Target, a carrier domain-containing protein from Photobacterium: MKGSTMNKAEIINELCQYLETEVEDFCRETHLDTSFSRLGLDSMGHVQLSAILEKHTGQEIDPTLGFDYPTINSLINHLFSTAEEPANAL

Starting nanobody, numbered sequentially along the chain: QVQLQESGGGLVQPGGSLRLSCAASGSIPSTDLVGWYRQVPGKERELVATILGESYRKFADSARGRFTISRGNAKNTVYLQMNNLKPEDTAVYYCWSIPGRSPPSRTWGQGTQVTVSS

Modelled complex:
């Protein structure tokens, strides 16, 4: 089976799948660095983002995290900067 | 924009209780995400509790089982009931809200001090 790199890709895919259902005109090819505020994500959306992240990380995730790390890429970078991703943490 | 004002802080002995209130200048619809942070000087803020609608409530591990969060009947107030307080709960407590509609922006109050000391 595939390794820890697949877990990052799985998280990105699930975040994008969720945003594709909730955000009109969301495009995963161009919006990975677009802020959730600019995308128009509402309060339930922020809760759901945190739930997706909790599912994949097993960690308690603050539902307001998307205000501190306001794009898909910034969320992912934050989570994996100290994550269990072993060889590439450096 | 809705303005938030916290109240109910104070000095309390360990094991005691406080009820914090967050009063909004207007209605806080049940579709708004509302919650509490706390901050000890020199440390990053910590999520304490969050409420959305009738069923979503989330607590920091440090608060689970001791704190509850609720909305007031008047739809402009959120409460944090803090029981079995410990010295580690000493902090400034901030209420915050995020509108349930797009585009959302987070609003915060000015904070209320909670001090747990014998």
């Amino acid at each position: 089976m595939k390794g820890s790199t697949m877990n990052k890709a799985e998280i990105i895919n699930e975040l994008c799948q969720y945003l594709e259902t909730e955000v009109e005109d969301f495009c995963r090819e161009t919006h990975l660095d677009t802020s959730f505020s600019r995308l128009g994500l509402d309060s339930m959306g922020h809760v759901q983002l945190s739930a997706i992240l909790e599912k994949h990380t097993g960690q308690e995730i603050d539902p307001t995290l998307g205000f501190d790390y306001p794009t898909i890429n910034s969320l992912i970078n934050h989570l994996f900067s100290t994550a269990e991703e072993p060889a590439n943490a450096l | 924009q809705v303005q938030l004002q916290e109240s109910g802080g104070g000095l309390v002995q360990p094991g005691g209780s406080l009820r914090l209130s967050c009063a909004a200048s207007g209605s806080i619809p049940s579709t708004d995400l509302v919650g509490w942070y706390r901050q000890v000087p020199g440390k990053e803020r910590e999520l304490v509790a969050t409420i959305l609608g009738e069923s979503y409530r989330k607590f920091a591990d440090s608060a689970r089982g001791r704190f509850t969060i609720s909305r007031g009947n008047a739809k402009n107030t959120v409460y944090l009931q803090m029981n079995n307080l410990k010295p580690e709960d000493t902090a400034v407590y901030y209420c915050w809200s995020i509108p349930g509609r797009s585009p959302p922006s987070r609003t915060w109050g000015q904070g209320t001090q909670v001090t747990v000391s014998s």

The site combined helical target residues with a loop running from Glu60 to Thr64. The binder's CDR2 covered target Met44, Val47 and Pro63, with Lys58 paired to target Glu54. Its CDR3 lay against target Thr64 and Phe67, with Arg106 paired to target Asp68, while framework residues met the loop. All structures and binding effects here are computed estimates that only experiments could confirm.

## Candidate 1: CDR2 and CDR3

For predicted binding, p.Leu52Tyr + p.Lys58Asp + p.Phe59Leu + p.Gly100Phe was very harmful compared with the start. No reliable complex emerged. Binder Leu52 had rested on target Met44, and Lys58 had formed a salt bridge with target Glu54. Putting aspartate opposite that glutamate plausibly caused repulsion, although any of the four replacements could have contributed.

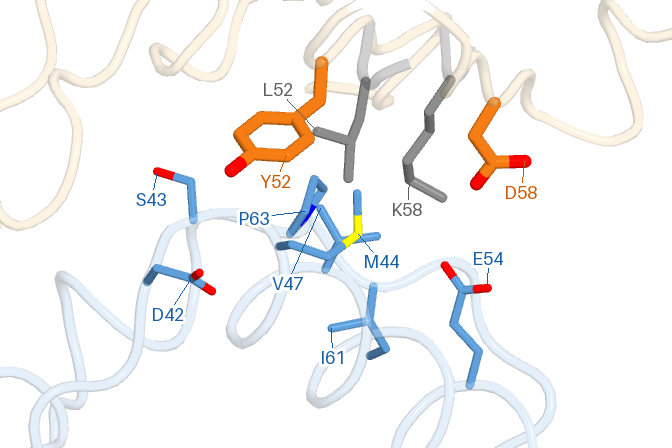
p.Leu52Tyr and p.Lys58Asp near target Met44, Val47, Glu54 and Pro63, with old side chains gray, new ones orange and target residues blue. In every panel, a dashed line is a polar contact in that particular model; only those that persist from model to model count as bonds in the text.

## Candidate 2: four nonpolar contacts

With p.Thr50Ala + p.Leu52Pro + p.Tyr56Trp + p.Ile98Phe, predicted binding weakened sharply. The original side chains had covered target Pro63, Met44, Val47 and the Thr64/Phe67 patch, respectively. Reshaping them all left no dependable pose, and proline may also have distorted the CDR2 backbone.

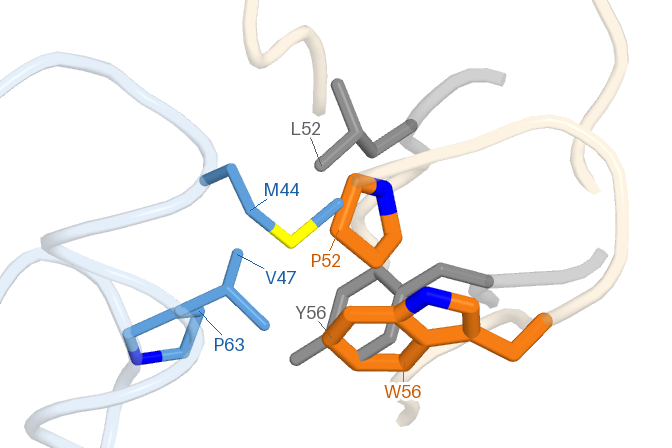
p.Tyr56Trp and p.Leu52Pro laid onto the earlier pose, beside target Met44, Val47 and Pro63.

## Candidate 3: positions 52 and 98

As far as modelled binding went, p.Leu52Glu + p.Ile98Leu was strongly detrimental. The binder could not be placed with confidence. Glutamate put a charge where leucine had met the greasy target Met44, a likely cost, but the altered branching against target Thr64 and Phe67 may have mattered too.

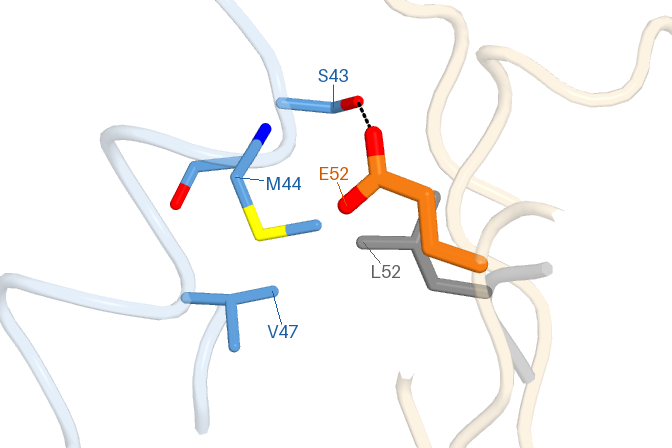
p.Leu52Glu beside target Ser43, Met44 and Val47.

## Candidate 4: position 56

On its own, p.Tyr56Gln seemed to hurt predicted binding. The binder's tyrosine had lain against target Val47, and with glutamine the pose became uncertain. A flexible amide is probably a poor substitute for a broad ring over a nonpolar side chain.

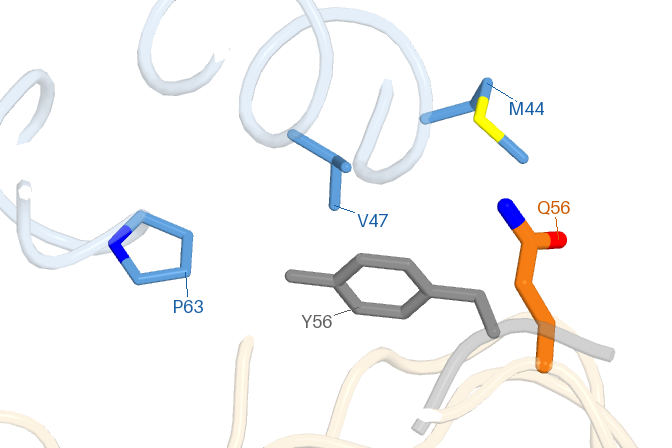
p.Tyr56Gln beside target Met44, Val47 and Pro63.

## Candidate 5: all three CDRs

Expected binding, given p.Leu33Pro + p.Lys58Arg + p.Phe59Leu + p.Arg101Tyr, dropped steeply. Binder Leu33, Phe59 and Arg101 had only grazed the target, and arginine preserved the charge facing target Glu54, so the old contacts hardly explained why no credible pose remained. Proline disturbing CDR1 was one possibility.

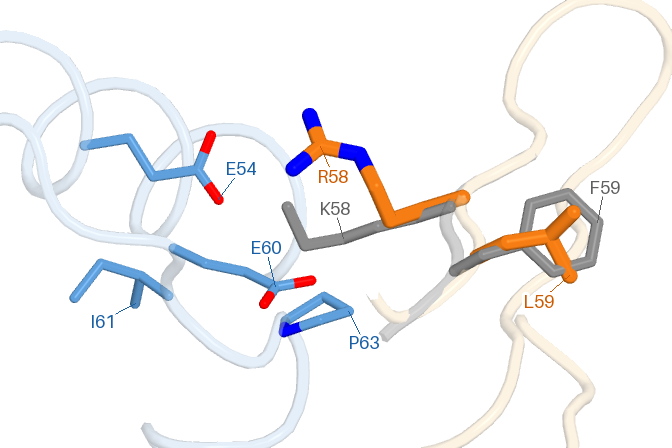
p.Lys58Arg and p.Phe59Leu laid onto the earlier pose, near target Glu54, Glu60 and Pro63.

## Candidate 6: position 100

For predicted binding, p.Gly100Asn was beneficial. Glycine in CDR3 had only brushed target Asp42 and Ser43. Asparagine settled against Ser43 and hydrogen-bonded to both its side chain and backbone, while binder Ser102 gained a hydrogen bond to target Ser37. An amide can donate and accept hydrogen bonds, which probably suited this polar edge. This became the best design so far.

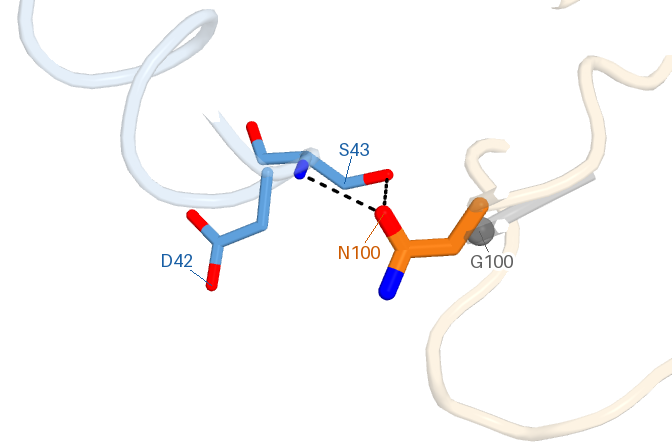
p.Gly100Asn beside target Asp42 and Ser43, with the old binder laid onto the new pose.

## Candidate 7: across CDR3

With p.Trp96Thr + p.Ile98Asn + p.Ser102His + p.Arg106Asn, modelled binding fell far below the best design so far. No trustworthy pose was found. These replacements removed the binder's hydrophobic cover over target Thr64 and Phe67, the serine bonded to target Ser37, and the charge paired with target Asp68. Their individual costs could not be separated.

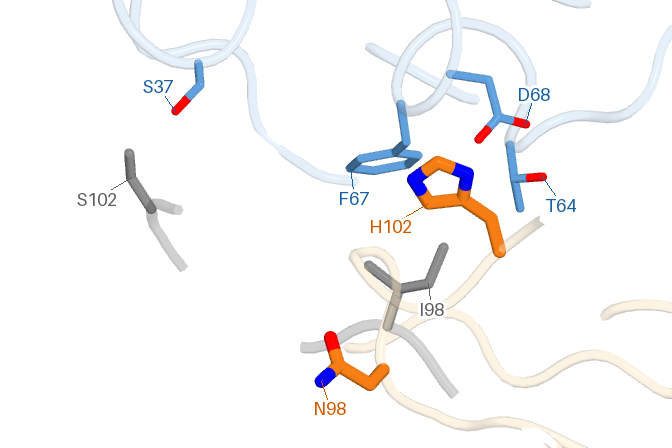
p.Ser102His and p.Ile98Asn laid onto the earlier pose, near target Ser37, Thr64, Phe67 and Asp68.

## Candidate 8: positions 100 and 103

In the prediction, p.Asn100Gly + p.Pro103Ala was detrimental. Binder position 103 remained at the fringe of target Ser37, but glycine gave up asparagine's hydrogen bonds to target Ser43. Binder Ser102 also lost target Ser37, and Arg106 lost its hydrogen bond to target Thr64. New contacts, including binder Tyr37 to Thr64, apparently did not compensate. The reversal agreed with candidate 6, and Asn100 stayed.

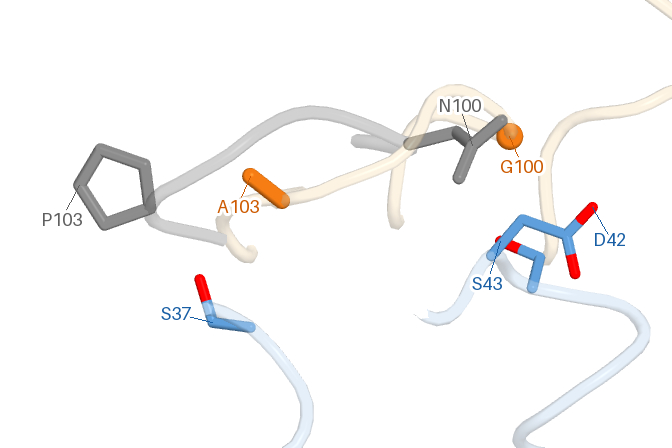
p.Asn100Gly and p.Pro103Ala near target Ser37, Asp42 and Ser43.

## Candidate 9: position 52

The replacement p.Leu52Ile seemed to hurt modelled binding. Both isomers sat against target Ser43 and Met44, so the contacts did not explain the difference. Isoleucine branches closer to the backbone and may have fitted this CDR2 position less comfortably.

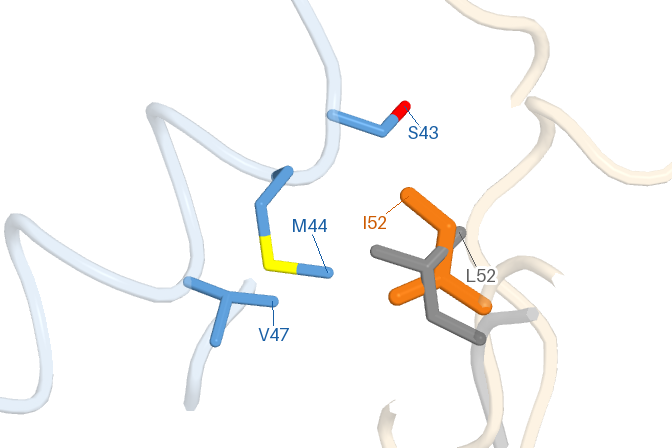
p.Leu52Ile beside target Ser43, Met44 and Val47.

## Candidate 10: position 56

Predicted binding, given p.Tyr56Arg, dropped heavily. The ring on target Val47 gave way to a long, charged chain, and the pose became unreliable. Together with the glutamine result, this suggested that the spot preferred an aromatic face to a flexible polar group.

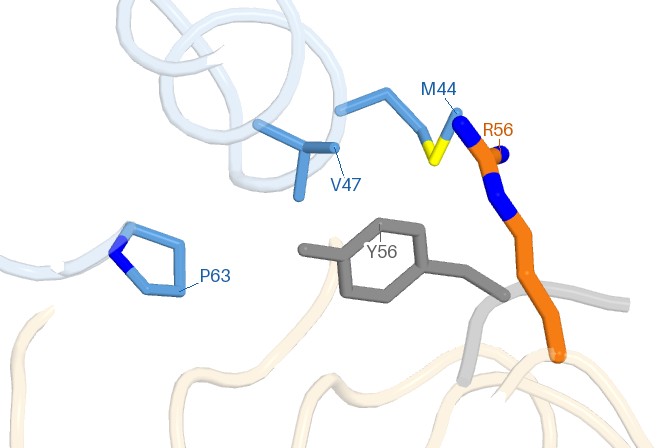
p.Tyr56Arg beside target Met44, Val47 and Pro63.

## Candidate 11: position 58

For computed binding, p.Lys58Arg was essentially inconsequential. Arginine maintained the salt bridge to target Glu54, and binder Tyr37 picked up a hydrogen bond to target Thr64 without clear benefit. Either positive residue apparently served, making this replacement unlikely to explain candidate 5 alone. Lysine was retained.

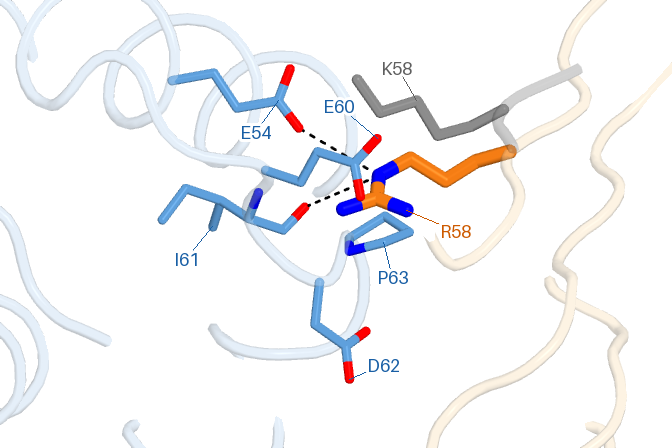
p.Lys58Arg near target Glu54, Glu60 and Pro63.

## Candidate 12: CDR1

With p.Thr31Asp + p.Leu33Phe, predicted binding improved. Binder position 31 kept its backbone hydrogen bond to target Ser43. Leu33 had by then been touching target Ser43 and Phe67, whereas phenylalanine also reached His46, Val47, Pro63 and Thr64. Binder Tyr56 and Lys58 made contact with Pro63 as well. The larger ring plausibly filled space between the target's helices and loop, although neither replacement was tested alone. Both were carried forward.

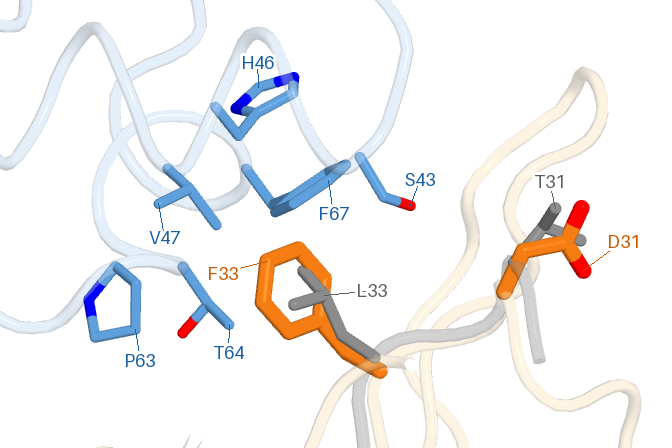
p.Leu33Phe and p.Thr31Asp near target Ser43, His46, Val47, Pro63, Thr64 and Phe67.

## Candidate 13: positions 33, 56, 100 and 106

As far as expected binding went, p.Phe33Lys + p.Tyr56Ile + p.Asn100Ser + p.Arg106Leu was severely detrimental. The binder had no convincing placement. It had lost both rings over target Val47 and Pro63, the amide at target Ser43 and the partner for target Asp68. Lysine in the largely nonpolar space around position 33 was one likely liability among several.

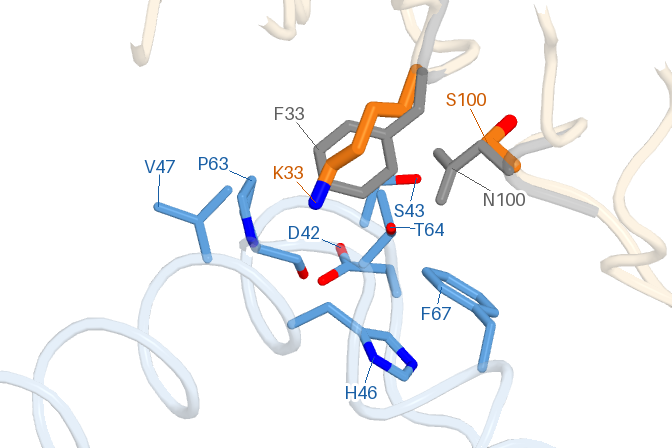
p.Phe33Lys and p.Asn100Ser laid onto the earlier pose, near target Ser43, Val47, Pro63 and Phe67.

## Candidate 14: position 59 and CDR3

The combination p.Phe59Val + p.Ile98Val + p.Pro99Gly + p.Pro104Gly seemed to help predicted binding. Binder Val98 still covered target Thr64 and Phe67, while Val59 and Gly99 made only glancing contact. Gly104 gave up proline's contacts with target Ser37 and Phe67.

Elsewhere, binder Lys58 added a salt bridge to target Glu60, and Asn100 traded its hydrogen bonds with target Ser43 for one to the backbone of target Leu41. Removing the prolines may have let CDR3 settle differently, but no single replacement could be credited. All four entered the best design so far.

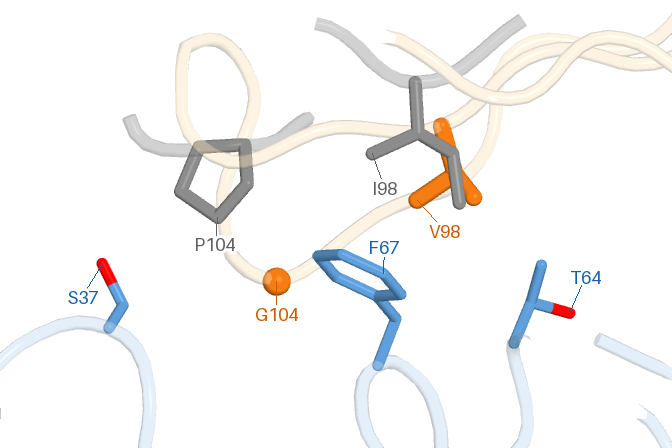
p.Ile98Val and p.Pro104Gly near target Ser37, Thr64 and Phe67.

## Candidate 15: positions 31 and 52

Modelled binding, given p.Asp31Ile + p.Leu52Phe, dropped substantially. Binder position 31 lost its backbone hydrogen bond to target Ser43, and framework Asp61 stopped resting on target Glu60. Phe52 retained target Ser43 and Met44 and also reached Val47, so broader contact did not guarantee a better result. The ring may have crowded the site, or the lost bond may have dominated.

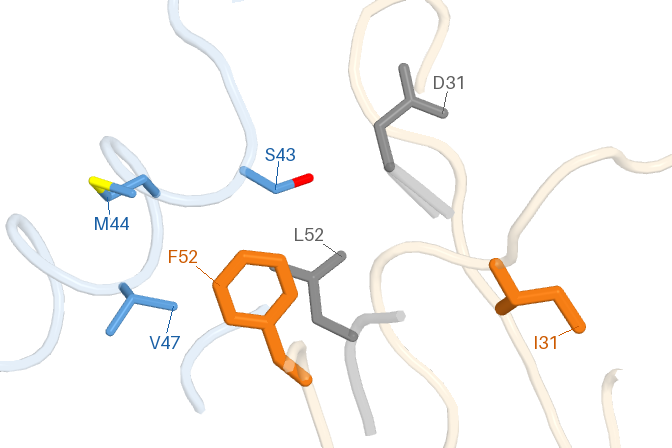
p.Leu52Phe and p.Asp31Ile near target Ser43, Met44 and Val47.

## Candidate 16: positions 33, 52, 103 and 106

For predicted binding, p.Phe33Leu + p.Leu52Ala + p.Pro103Arg + p.Arg106Trp was very harmful. Binder Leu33 fell short of target Val47, Ala52 scarcely reached target Ser43 and Met44, and Arg103 stayed peripheral. Trp106 leaned on target Thr64 but supplied neither arginine's hydrogen bond to it nor the salt bridge to target Asp68. Thinner packing and the missing charge pair probably both contributed.

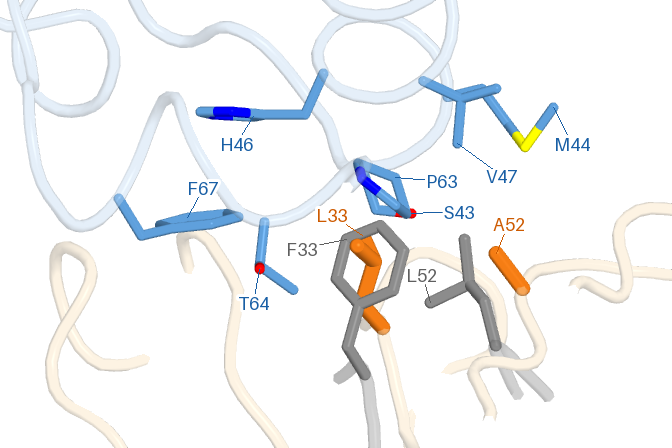
p.Phe33Leu and p.Leu52Ala near target Ser43, Met44, Val47, Pro63 and Phe67.

## Candidate 17: positions 33 and 50

With p.Phe33Val + p.Thr50Met, expected binding weakened greatly. Binder Val33 kept target Thr64 and Phe67 but lost Ser43, Val47 and Pro63. Met50 extended from target Pro63 to Thr64, yet binder Leu52, Tyr56 and Asn100 lost their contacts with target Met44, Pro63 and Leu41, respectively. Added length at 50 apparently could not stand in for the ring at 33, and may itself have displaced its neighbors.

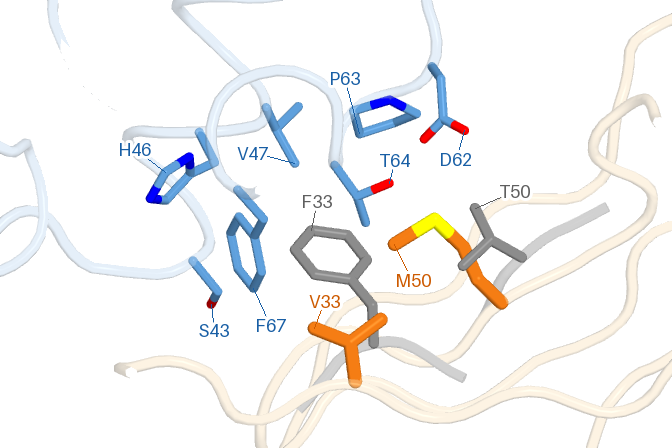
p.Phe33Val and p.Thr50Met near target Ser43, Val47, Pro63, Thr64 and Phe67.

## What the target wanted

The overall best was candidate 14, with a confidently modelled interface and far better predicted binding than the start: QVQLQESGGGLVQPGGSLRLSCAASGSIPSDDFVGWYRQVPGKERELVATILGESYRKVADSARGRFTISRGNAKNTVYLQMNNLKPEDTAVYYCWSVGNRSPGSRTWGQGTQVTVSS

It carried p.Thr31Asp + p.Leu33Phe + p.Phe59Val + p.Ile98Val + p.Pro99Gly + p.Gly100Asn + p.Pro104Gly.

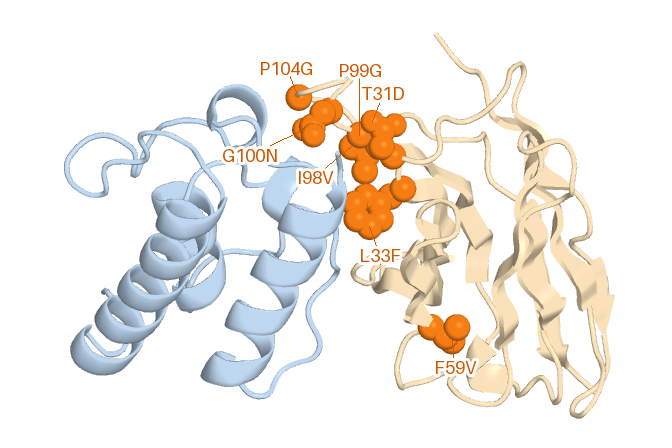
The whole final complex, with the target pale blue, the binder pale orange and side chains that differ from the start as orange spheres.

The predictions favored a closely fitted nonpolar center. On the binder, that meant phenylalanine at 33 spanning target Val47, Pro63 and Phe67, leucine at 52 on target Met44, and tyrosine at 56 over Val47 and Pro63. Binder Thr50, Trp96 and a compact Val98 completed the cover of target Pro63, Thr64 and Phe67, though none was tested alone.

Around that center, they favored a positive residue at binder 58 for the target's glutamates, Arg106 for target Asp68, and hydrogen bonds from Asn100 and the backbone at 31 toward target Leu41 and Ser43. Framework Tyr37 and Leu47 met target Asp62 but were never varied.

The predictions argued against flexible polar residues at binder 56 and against even an isomer swap at 52. With less certainty, since those replacements came in groups, they also disfavored shrinking or charging position 33, reversing the charge at 58 and removing it at 106.